The target is a transcriptional regulator.

Target sequence: MILLVQYVATIIQVRHYKKYVDKIVSHYKGKEGYFLYSGMNRRKFSSGAMAMIVVNKDYVIEDCYILKGISVFSKFKKYEKYIGHHVAKILDDHHEFTENAAGKKRQIPSLLAALSMAAENAIVSISKKKLSI

Starting nanobody (VHH), numbered sequentially along the chain: QVQLVESGGGLVQAGGTLKLSCAASGSITSILYEAWYRQAPGKQRELVASIINEDYTSYADSVKGRFTISKDNAENTLYLRMNSLKPEDTAVYYCKALVLEGDQTYHYWGQGTQVTVSS

Folding the sequences together gives this model.
């Protein structure tokens, strides 16, 4: 019973994620030089987060969407904080938080963790282009 | 396995200049992100400057216009040129890197170098 419920919930979450990805992609249809990266940080009681960033060819964030609380009822919202910044700004904030929190035994916010995963995925993509010249 | 080793710290009078270096060695496919942090006595470690490739840089407000971050990709060496040093710049300076090793990413810290600015 518990495994079946968890499996069904996972399927619903994947479908919700895919619907929203398709929505973002359709908004950028016909536009060149934009790339989508995503990240997720799962926590108990649906307290995790997801993030999606749209970056241009210089890895400046054109758009950012977040989901707080990973559940079937949560909806993505536009997130203004990082728009206009290089993806590195997210990593700067993440690393600064983890260093300042280490002695206080506080977890990094799930949203910042999800955003950081998206930013790292973007930077790895830059590195792969550089290596494949 | 990657090691980061800082050098170039020391004692300098206010208004002086220092250049810090951070040499990276080991199994490196590429270095994705690099930064300088500092920690003054009794304070939290703070971000000073960060760099991705040779073109993108970011600085803390307290050091803008005085400090310059740069790197030499051929030597896997990160630099911090510190001009117009003030006593409040006194801290242990650490380098940090996000490194791609094969197809995995890893975070590394150096052990730090002391910078002391006297009046």
């Amino acid at each position: 019973m518990i495994l079946l419920v968890q499996y069904v919930a996972t399927i619903i979450q994947v479908r919700h994620y895919k619907k929203y990805v398709d929505k973002i992609v359709s908004h950028y249809k016909g536009k060149e030089g934009y790339f989508l990266y995503s990240g997720m940080n799962r926590r108990k009681f649906s307290s995790g987060a997801m993030a999606m960033i749209v970056v241009n060819k210089d890895y400046v964030i054109e758009d950012c969407y977040i989901l707080k609380g990973i559940s079937v009822f949560s909806k993505f919202k536009k997130y203004e904080k990082y728009i206009g910044h290089h993806v590195a700004k997210i990593l700067d904030d993440h690393h600064e938080f983890t260093e300042n929190a280490a002695g206080k035994k506080r977890q990094i916010p799930s949203l910042l963790a999800a955003l950081s995963m998206a930013a790292e995925n973007a930077i790895v993509s830059i590195s792969k282009k550089k290596l494949s010249i | 396995q990657v090691q980061l080793v800082e050098s170039g710290g020391g004692l300098v009078q206010a208004g002086g200049t220092l250049k810090l270096s951070c040499a990276a060695s080991g199994s490196i496919t590429s270095i994705l992100y690099e930064a300088w942090y500092r920690q003054a006595p009794g304070k939290q470690r703070e971000l000073v400057a960060s760099i991705i490739n040779e073109d993108y840089t970011s600085y803390a407000d307290s050091v803008k216009g005085r400090f310059t971050i740069s790197k030499d990709n051929a030597e896997n060496t990160l630099y911090l040129r510190m001009n117009s040093l003030k006593p409040e710049d006194t801290a242990v300076y650490y380098c940090k890197a996000l490194v791609l090793e094969g197809d995995q990413t890893y975070h590394y810290w150096g052990q730090g170098t002391q910078v002391t600015v006297s009046s």

All structures and effects on binding described here are computed predictions, not measurements.

## Mutant 1: S30→L/L98→F

In the starting binder, S30 of CDR1 hydrogen-bonds to target S127, and L98 of CDR3 lies against target E120. The double change is predicted to improve binding, and it becomes the running best.

L30 now rests on S127, F98 covers target V124 as well as E120, and binder L100 reaches target K128. Some contacts with target D92, H95 and E96 fall away. Broader nonpolar coverage of the helical face around V124 probably outweighs these losses, though the credit cannot be divided between the changes.

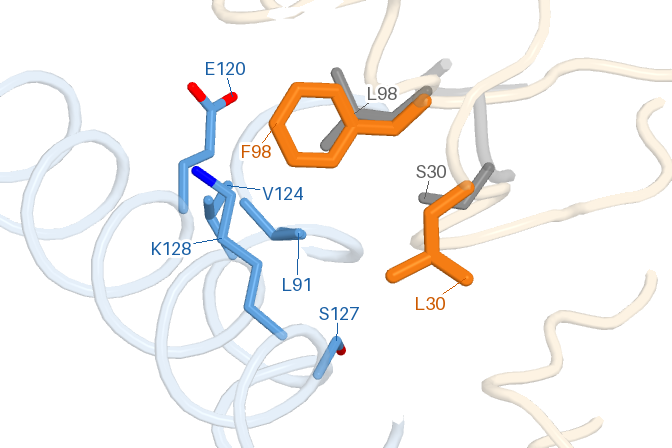
S30→L/L98→F near target E120, V124 and S127, with old side chains gray, new ones orange and target residues blue. The close-ups each come from a single predicted structure, whose polar contacts are dashed; the text goes by what most predictions agree on, which may be fewer bonds.

## Mutant 2: D55→G

Binder D55, in CDR2, forms a salt bridge with target K130. Examined for predicted binding, the glycine mutant shows rough parity with the running best and is not kept.

G55 makes no lasting contact, while binder Y33 regains its packing against target D92. The salt bridge seems to be worth little, as is common when water competes for exposed charges.

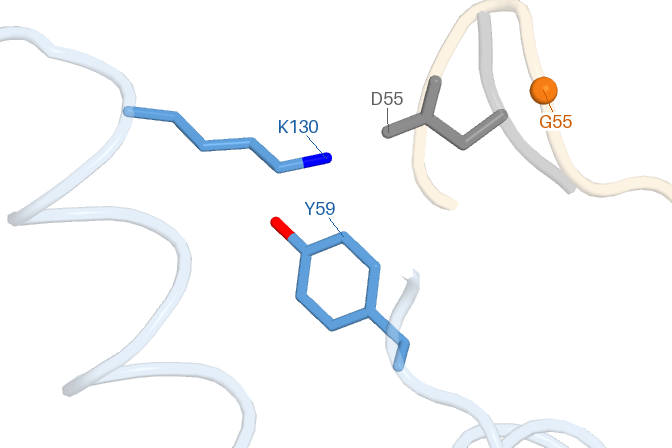
D55→G with target Y59 and K130.

## Mutant 3: H107→Y

In the running best, H107 of CDR3 hydrogen-bonds to target E120. Per the model, binding moves sharply upward with tyrosine here, and this mutant becomes the running best.

Y107 lies against both H95 and E120 of the target and hydrogen-bonds to each. These residues belong to different helical segments, and tyrosine appears well suited to spanning them, with a broad ring for packing and a hydroxyl that can both donate and accept hydrogen bonds.

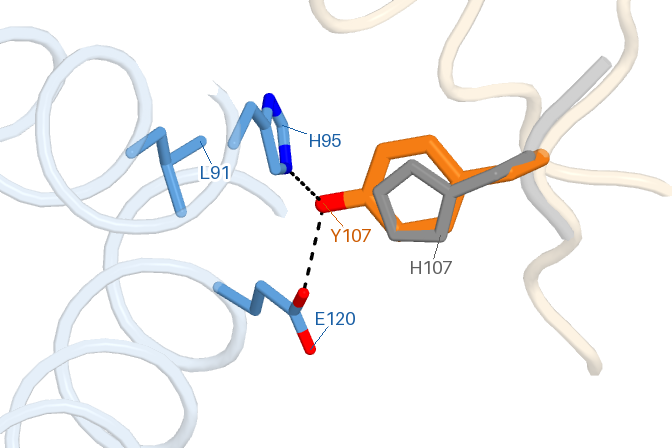
H107→Y with target L91, H95 and E120.

## Mutant 4: Y33→H

Binder Y33, in CDR1, sits against target A88, L91 and H95 and hydrogen-bonds to D92. Histidine is predicted to reduce binding greatly, so Y33 stays.

H33 preserves the bond to D92 but none of the packing. The smaller, more polar ring presumably leaves the nonpolar patch at A88 and L91 poorly covered, and the hydrogen bond alone does not suffice.

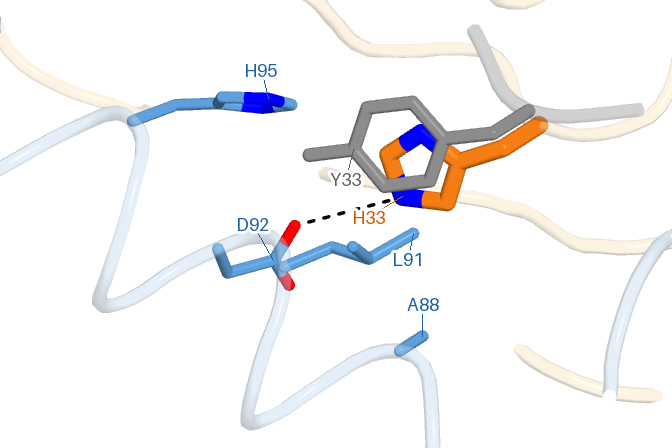
Y33→H with target A88, L91, D92 and H95.

## Mutant 5: Y33→S/I52→R

This mutant again replaces binder Y33, the partner of target A88, L91, D92 and H95, along with I52 of CDR2, which touches target H86, A88 and I123. The computed result is a large loss relative to the running best, and neither change is kept.

The model cannot place this binder with confidence, so no new contacts can be read. Removing the ring and pushing a long, charged side chain toward A88 and I123 could each be harmful.

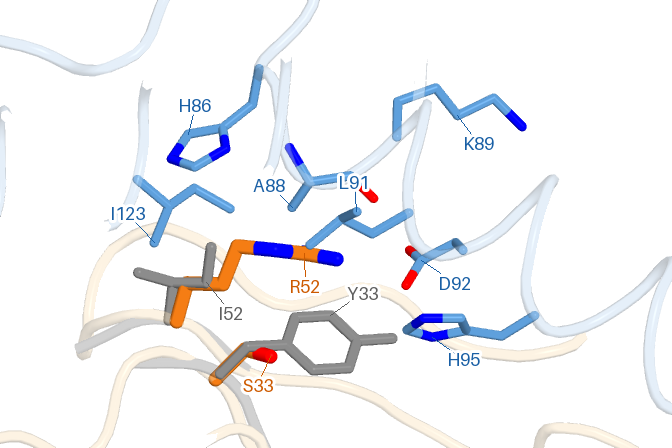
Y33→S/I52→R, laid onto the earlier design's pose, with target H86, A88, L91, D92, H95 and I123.

## Mutant 6: F98→L/T105→S

In the binder's CDR3, F98 covers target E120 and V124, while T105 only grazes V124. Predicted binding moves far downward after the pair of changes, and the running best stands.

L98 merely brushes E120, and S105 remains at the fringe of V124. Since the contacts change mainly at position 98, loss of the ring is the likelier cause, although the serine may contribute.

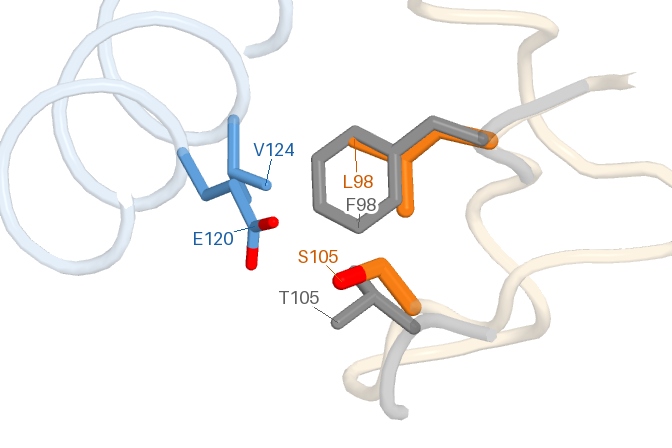
F98→L/T105→S with target E120 and V124.

## Mutant 7: Y33→R

Arginine replaces the binder tyrosine that lies on target A88, L91 and H95 and bonds to D92. The change is expected to weaken binding severely and is set aside.

R33 looks well connected: it touches L91, forms a salt bridge with D92 and hydrogen-bonds to H95. However, packing on A88 and H95 is gone, binder S50 loses its bond to D92, and framework residues Y37 and L47 lose contact with target E99 and E96, respectively. Charge complementarity apparently cannot replace the fit of the ring.

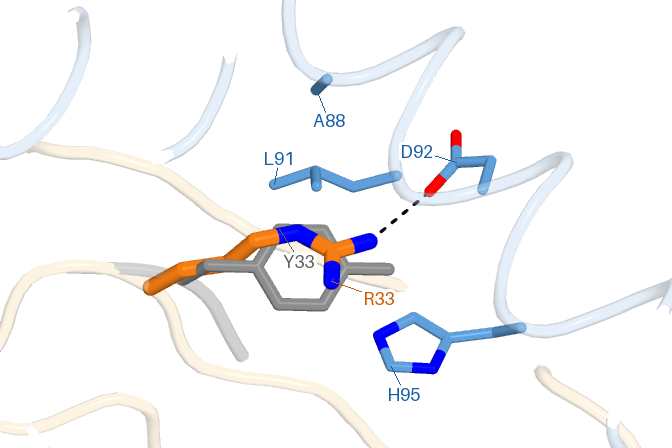
Y33→R with target A88, L91, D92 and H95.

## Mutant 8: L32→V

Binder L32, in CDR1, nestles against target I123 and V124. With valine, the modelled result is a loss relative to the running best, and leucine is retained.

V32 touches I123 and S127 but no longer V124, and binder L47 slips off target E96. The shorter side chain probably fits the hydrophobic pair less well, exchanging a nonpolar partner for a polar one.

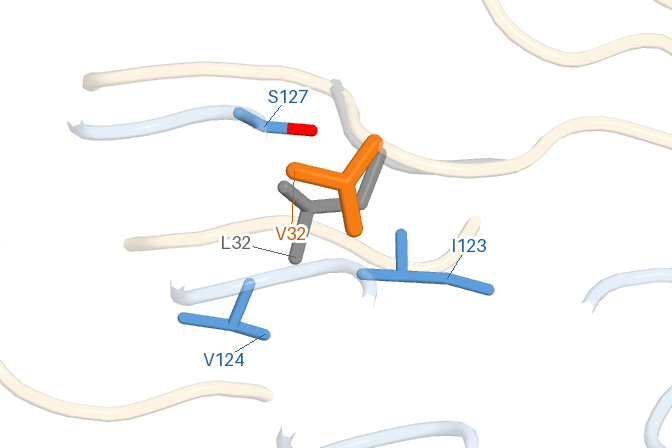
L32→V with target I123, V124 and S127.

## Mutant 9: S50→H/F98→N

Binder S50, in CDR2, hydrogen-bonds to target D92, and F98 rests on target E120 and V124. Per the model, binding falls steeply when both are replaced, so the running best is unchanged.

No reliable docking arrangement emerges. Histidine may crowd the space beside D92, and asparagine offers little nonpolar surface to V124, but the effects cannot be separated.

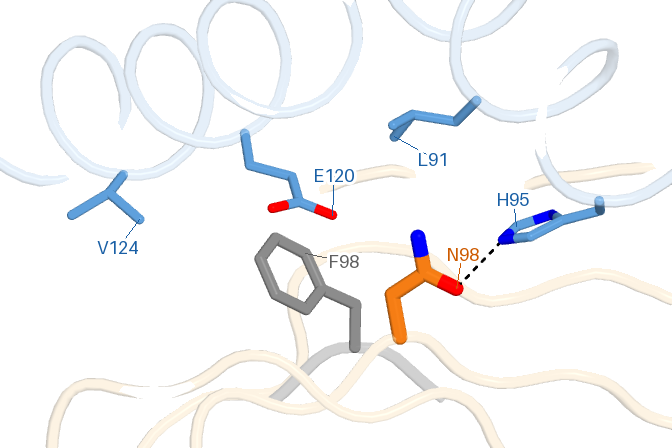
F98→N with target L91, H95, E120 and V124.

## Mutant 10: Y107→S

Binder Y107 links target H95 and E120 through packing and hydrogen bonds. Serine is predicted to reduce binding greatly and is not adopted.

S107 has no persistent partner, and binder F98 loses touch with target V124. A hydroxyl so close to the backbone presumably cannot reach across, and the tyrosine ring may also help to position F98.

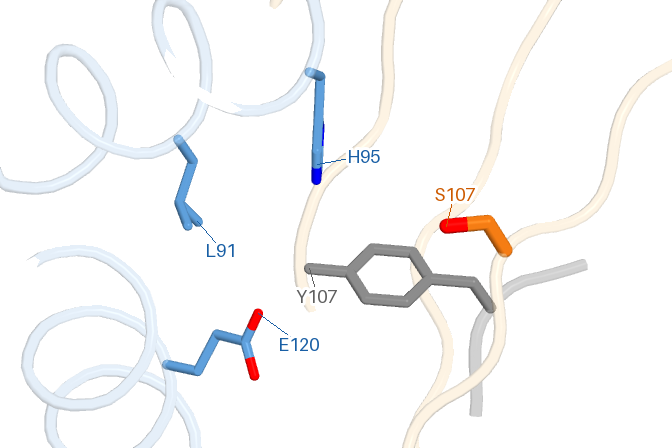
Y107→S with target L91, H95 and E120.

## Mutant 11: Y33→G

This change removes the whole binder side chain that meets target A88, L91, D92 and H95. The computed outcome is a heavy loss against the running best, and Y33 remains.

The model finds no convincing placement for the mutant. Glycine likely leaves a gap and loosens CDR1, in keeping with the view that this tyrosine anchors the binder.

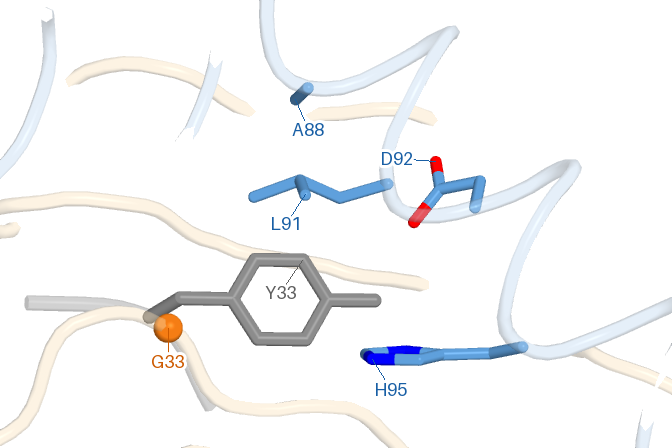
Y33→G with target A88, L91, D92 and H95.

## Mutant 12: L32→F

Phenylalanine replaces the binder leucine that contacts target I123 and V124. Predicted binding drops a long way below the running best, and the change is discarded.

F32 keeps both partners and adds target S127, so the contacts do not explain the loss. Taken with the valine mutant, the result suggests a site sensitive to size and shape, where a rigid ring may fit poorly.

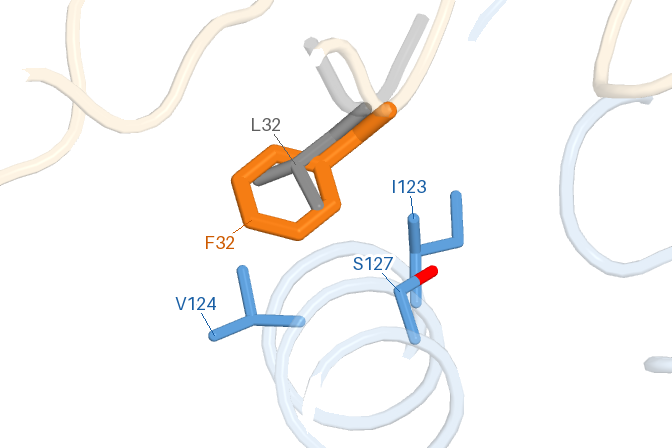
L32→F with target I123, V124 and S127.

## Mutant 13: I52→A

Binder I52 sits against target H86, A88 and I123. Trimming it to alanine is predicted to improve binding, and this mutant becomes the running best.

A52 only skims those residues, but contacts appear elsewhere: binder Y56 settles on target D92, F98 on I123 and T105 on V124. Binder K96 and W109 give up their packing on target H95 and E99, respectively. The smaller side chain may let the binder seat itself slightly differently, to the benefit of its CDR2 and CDR3 contacts.

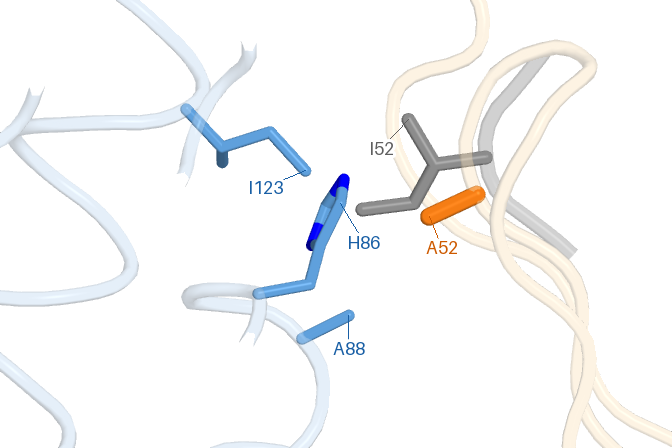
I52→A with target H86, A88 and I123.

## Mutant 14: Y107→R

In the new running best, binder Y107 still packs and hydrogen-bonds with target H95 and E120. Arginine gives a loss in modelled binding and is not carried forward.

R107 forms a salt bridge with E120 but leaves H95. Binder Y37 and K96 pick up contacts with H95, and binder Q44 meets target N100. These gains may soften the loss, but they seem not to match a ring that spans both partners.

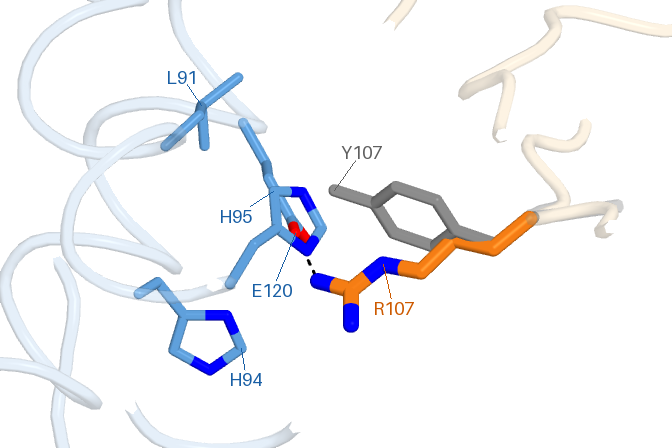
Y107→R with target L91, H94, H95 and E120.

## Mutant 15: Y107→Q

Glutamine takes the place of the binder tyrosine between target H95 and E120. Per the model, binding moves strongly downward, and the running best holds.

Q107 makes only glancing contact with either, and framework R45 loses its salt bridge with target E99. An amide can form hydrogen bonds, but here it apparently lacks the reach and flat surface of tyrosine.

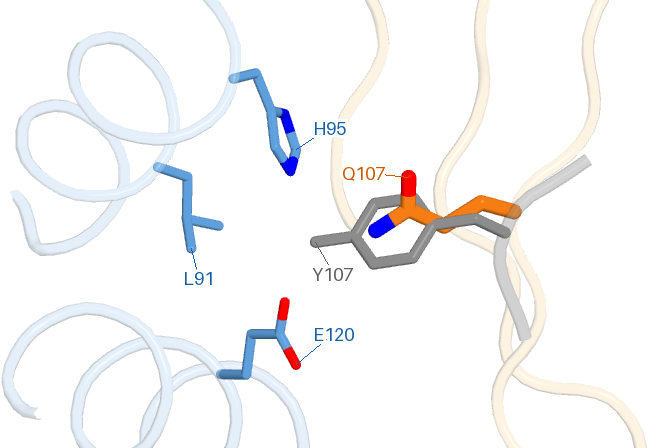
Y107→Q with target L91, H95 and E120.

## Mutant 16: Y56→N

Binder Y56, in CDR2, lies across target H86, A88, K89 and D92 and hydrogen-bonds to D92. Asparagine is predicted to reduce binding greatly, so the tyrosine stays.

N56 retains only H86. Binder Q44 and W109 gain contacts with target N100 and E99, respectively, without making up the difference. Asparagine is probably too short to extend from the loop at H86 onto the adjoining helix.

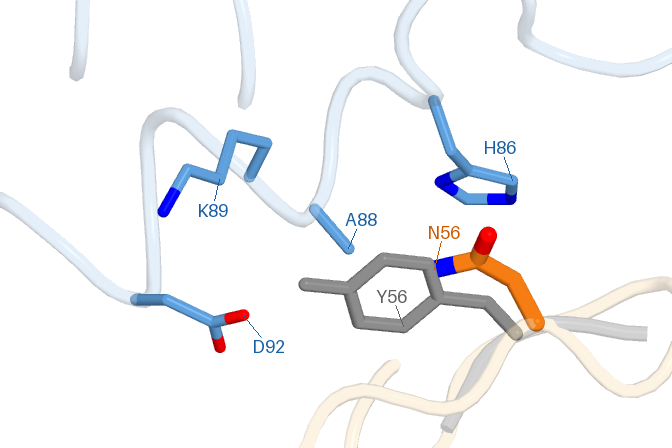
Y56→N with target H86, A88, K89 and D92.

## Mutant 17: Y56→F/Y107→R

Binder Y56 covers target H86, A88, K89 and D92, bonding to the last, while Y107 joins target H95 and E120. Replacing both gives a large computed loss relative to the running best, and neither change is kept.

The binder's position becomes uncertain. Y107→R alone is milder, which suggests that the Y56 hydroxyl and its bond to D92 matter, at least once Y107 is gone. Y56→F is not tested by itself.

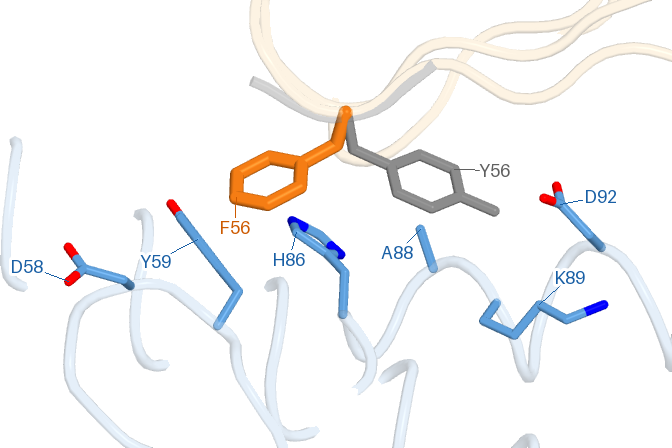
Y56→F, laid onto the earlier design's pose, with target H86, A88, K89 and D92.

## Mutant 18: Y56→M

Methionine replaces the binder ring that spans target H86, A88, K89 and D92. Predicted binding moves far downward, and the change is dropped.

M56 touches only H86. Binder W109 regains target E99, but L30 loses target L131 and T105 loses V124. A flexible, nonpolar chain seems unable to reproduce tyrosine's flat packing, and it offers D92 no hydrogen bond.

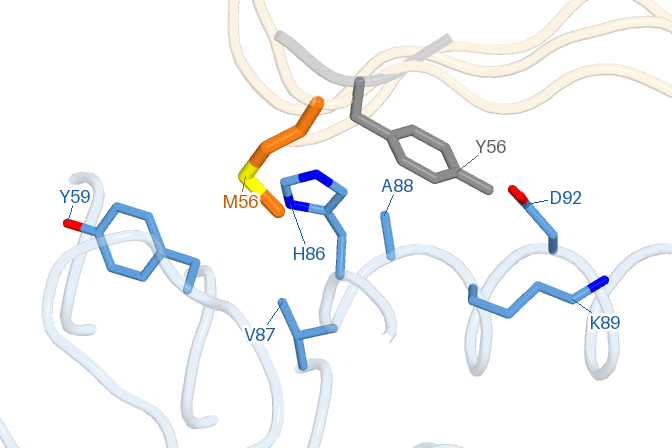
Y56→M with target H86, A88, K89 and D92.

## What the predictions favor

The best design overall is mutant 13, carrying S30→L/I52→A/L98→F/H107→Y. Its interface is modelled with confidence, and its predicted binding is far better than that of the starting nanobody.

Final sequence: QVQLVESGGGLVQAGGTLKLSCAASGSITLILYEAWYRQAPGKQRELVASIANEDYTSYADSVKGRFTISKDNAENTLYLRMNSLKPEDTAVYYCKAFVLEGDQTYYYWGQGTQVTVSS

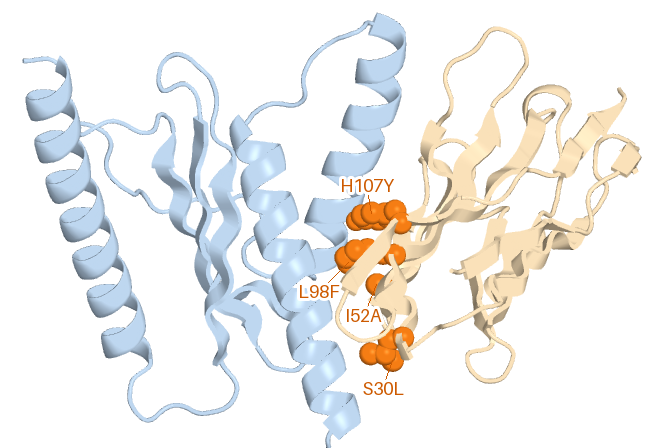
The whole final complex, with the target pale blue, the binder pale orange and the side chains that differ from the start as orange spheres.

The predictions favor tyrosine at binder positions 33, 56 and 107, where the target offers both a surface to cover and a polar partner. Y33 covers target A88, L91 and H95, Y56 covers target H86, A88 and K89, and both hydrogen-bond to D92, as does binder S50. Y107 bridges target H95 and E120.

Around target I123 and V124, the model prefers well-fitted hydrophobic side chains: leucine at binder position 32 and probably phenylalanine at 98, though that position is only changed alongside others. Binder L30, against target S127 and L131, is compatible with this arrangement, but its own contribution is unproven. At binder position 52, the small alanine is favored over isoleucine.

The predictions argue against shrinking the tyrosines, trading them for flexible chains, or moving to valine or phenylalanine at binder position 32. Salt bridges to target D92 or E120 do not repay the loss of a ring, and the one to target K130 appears dispensable.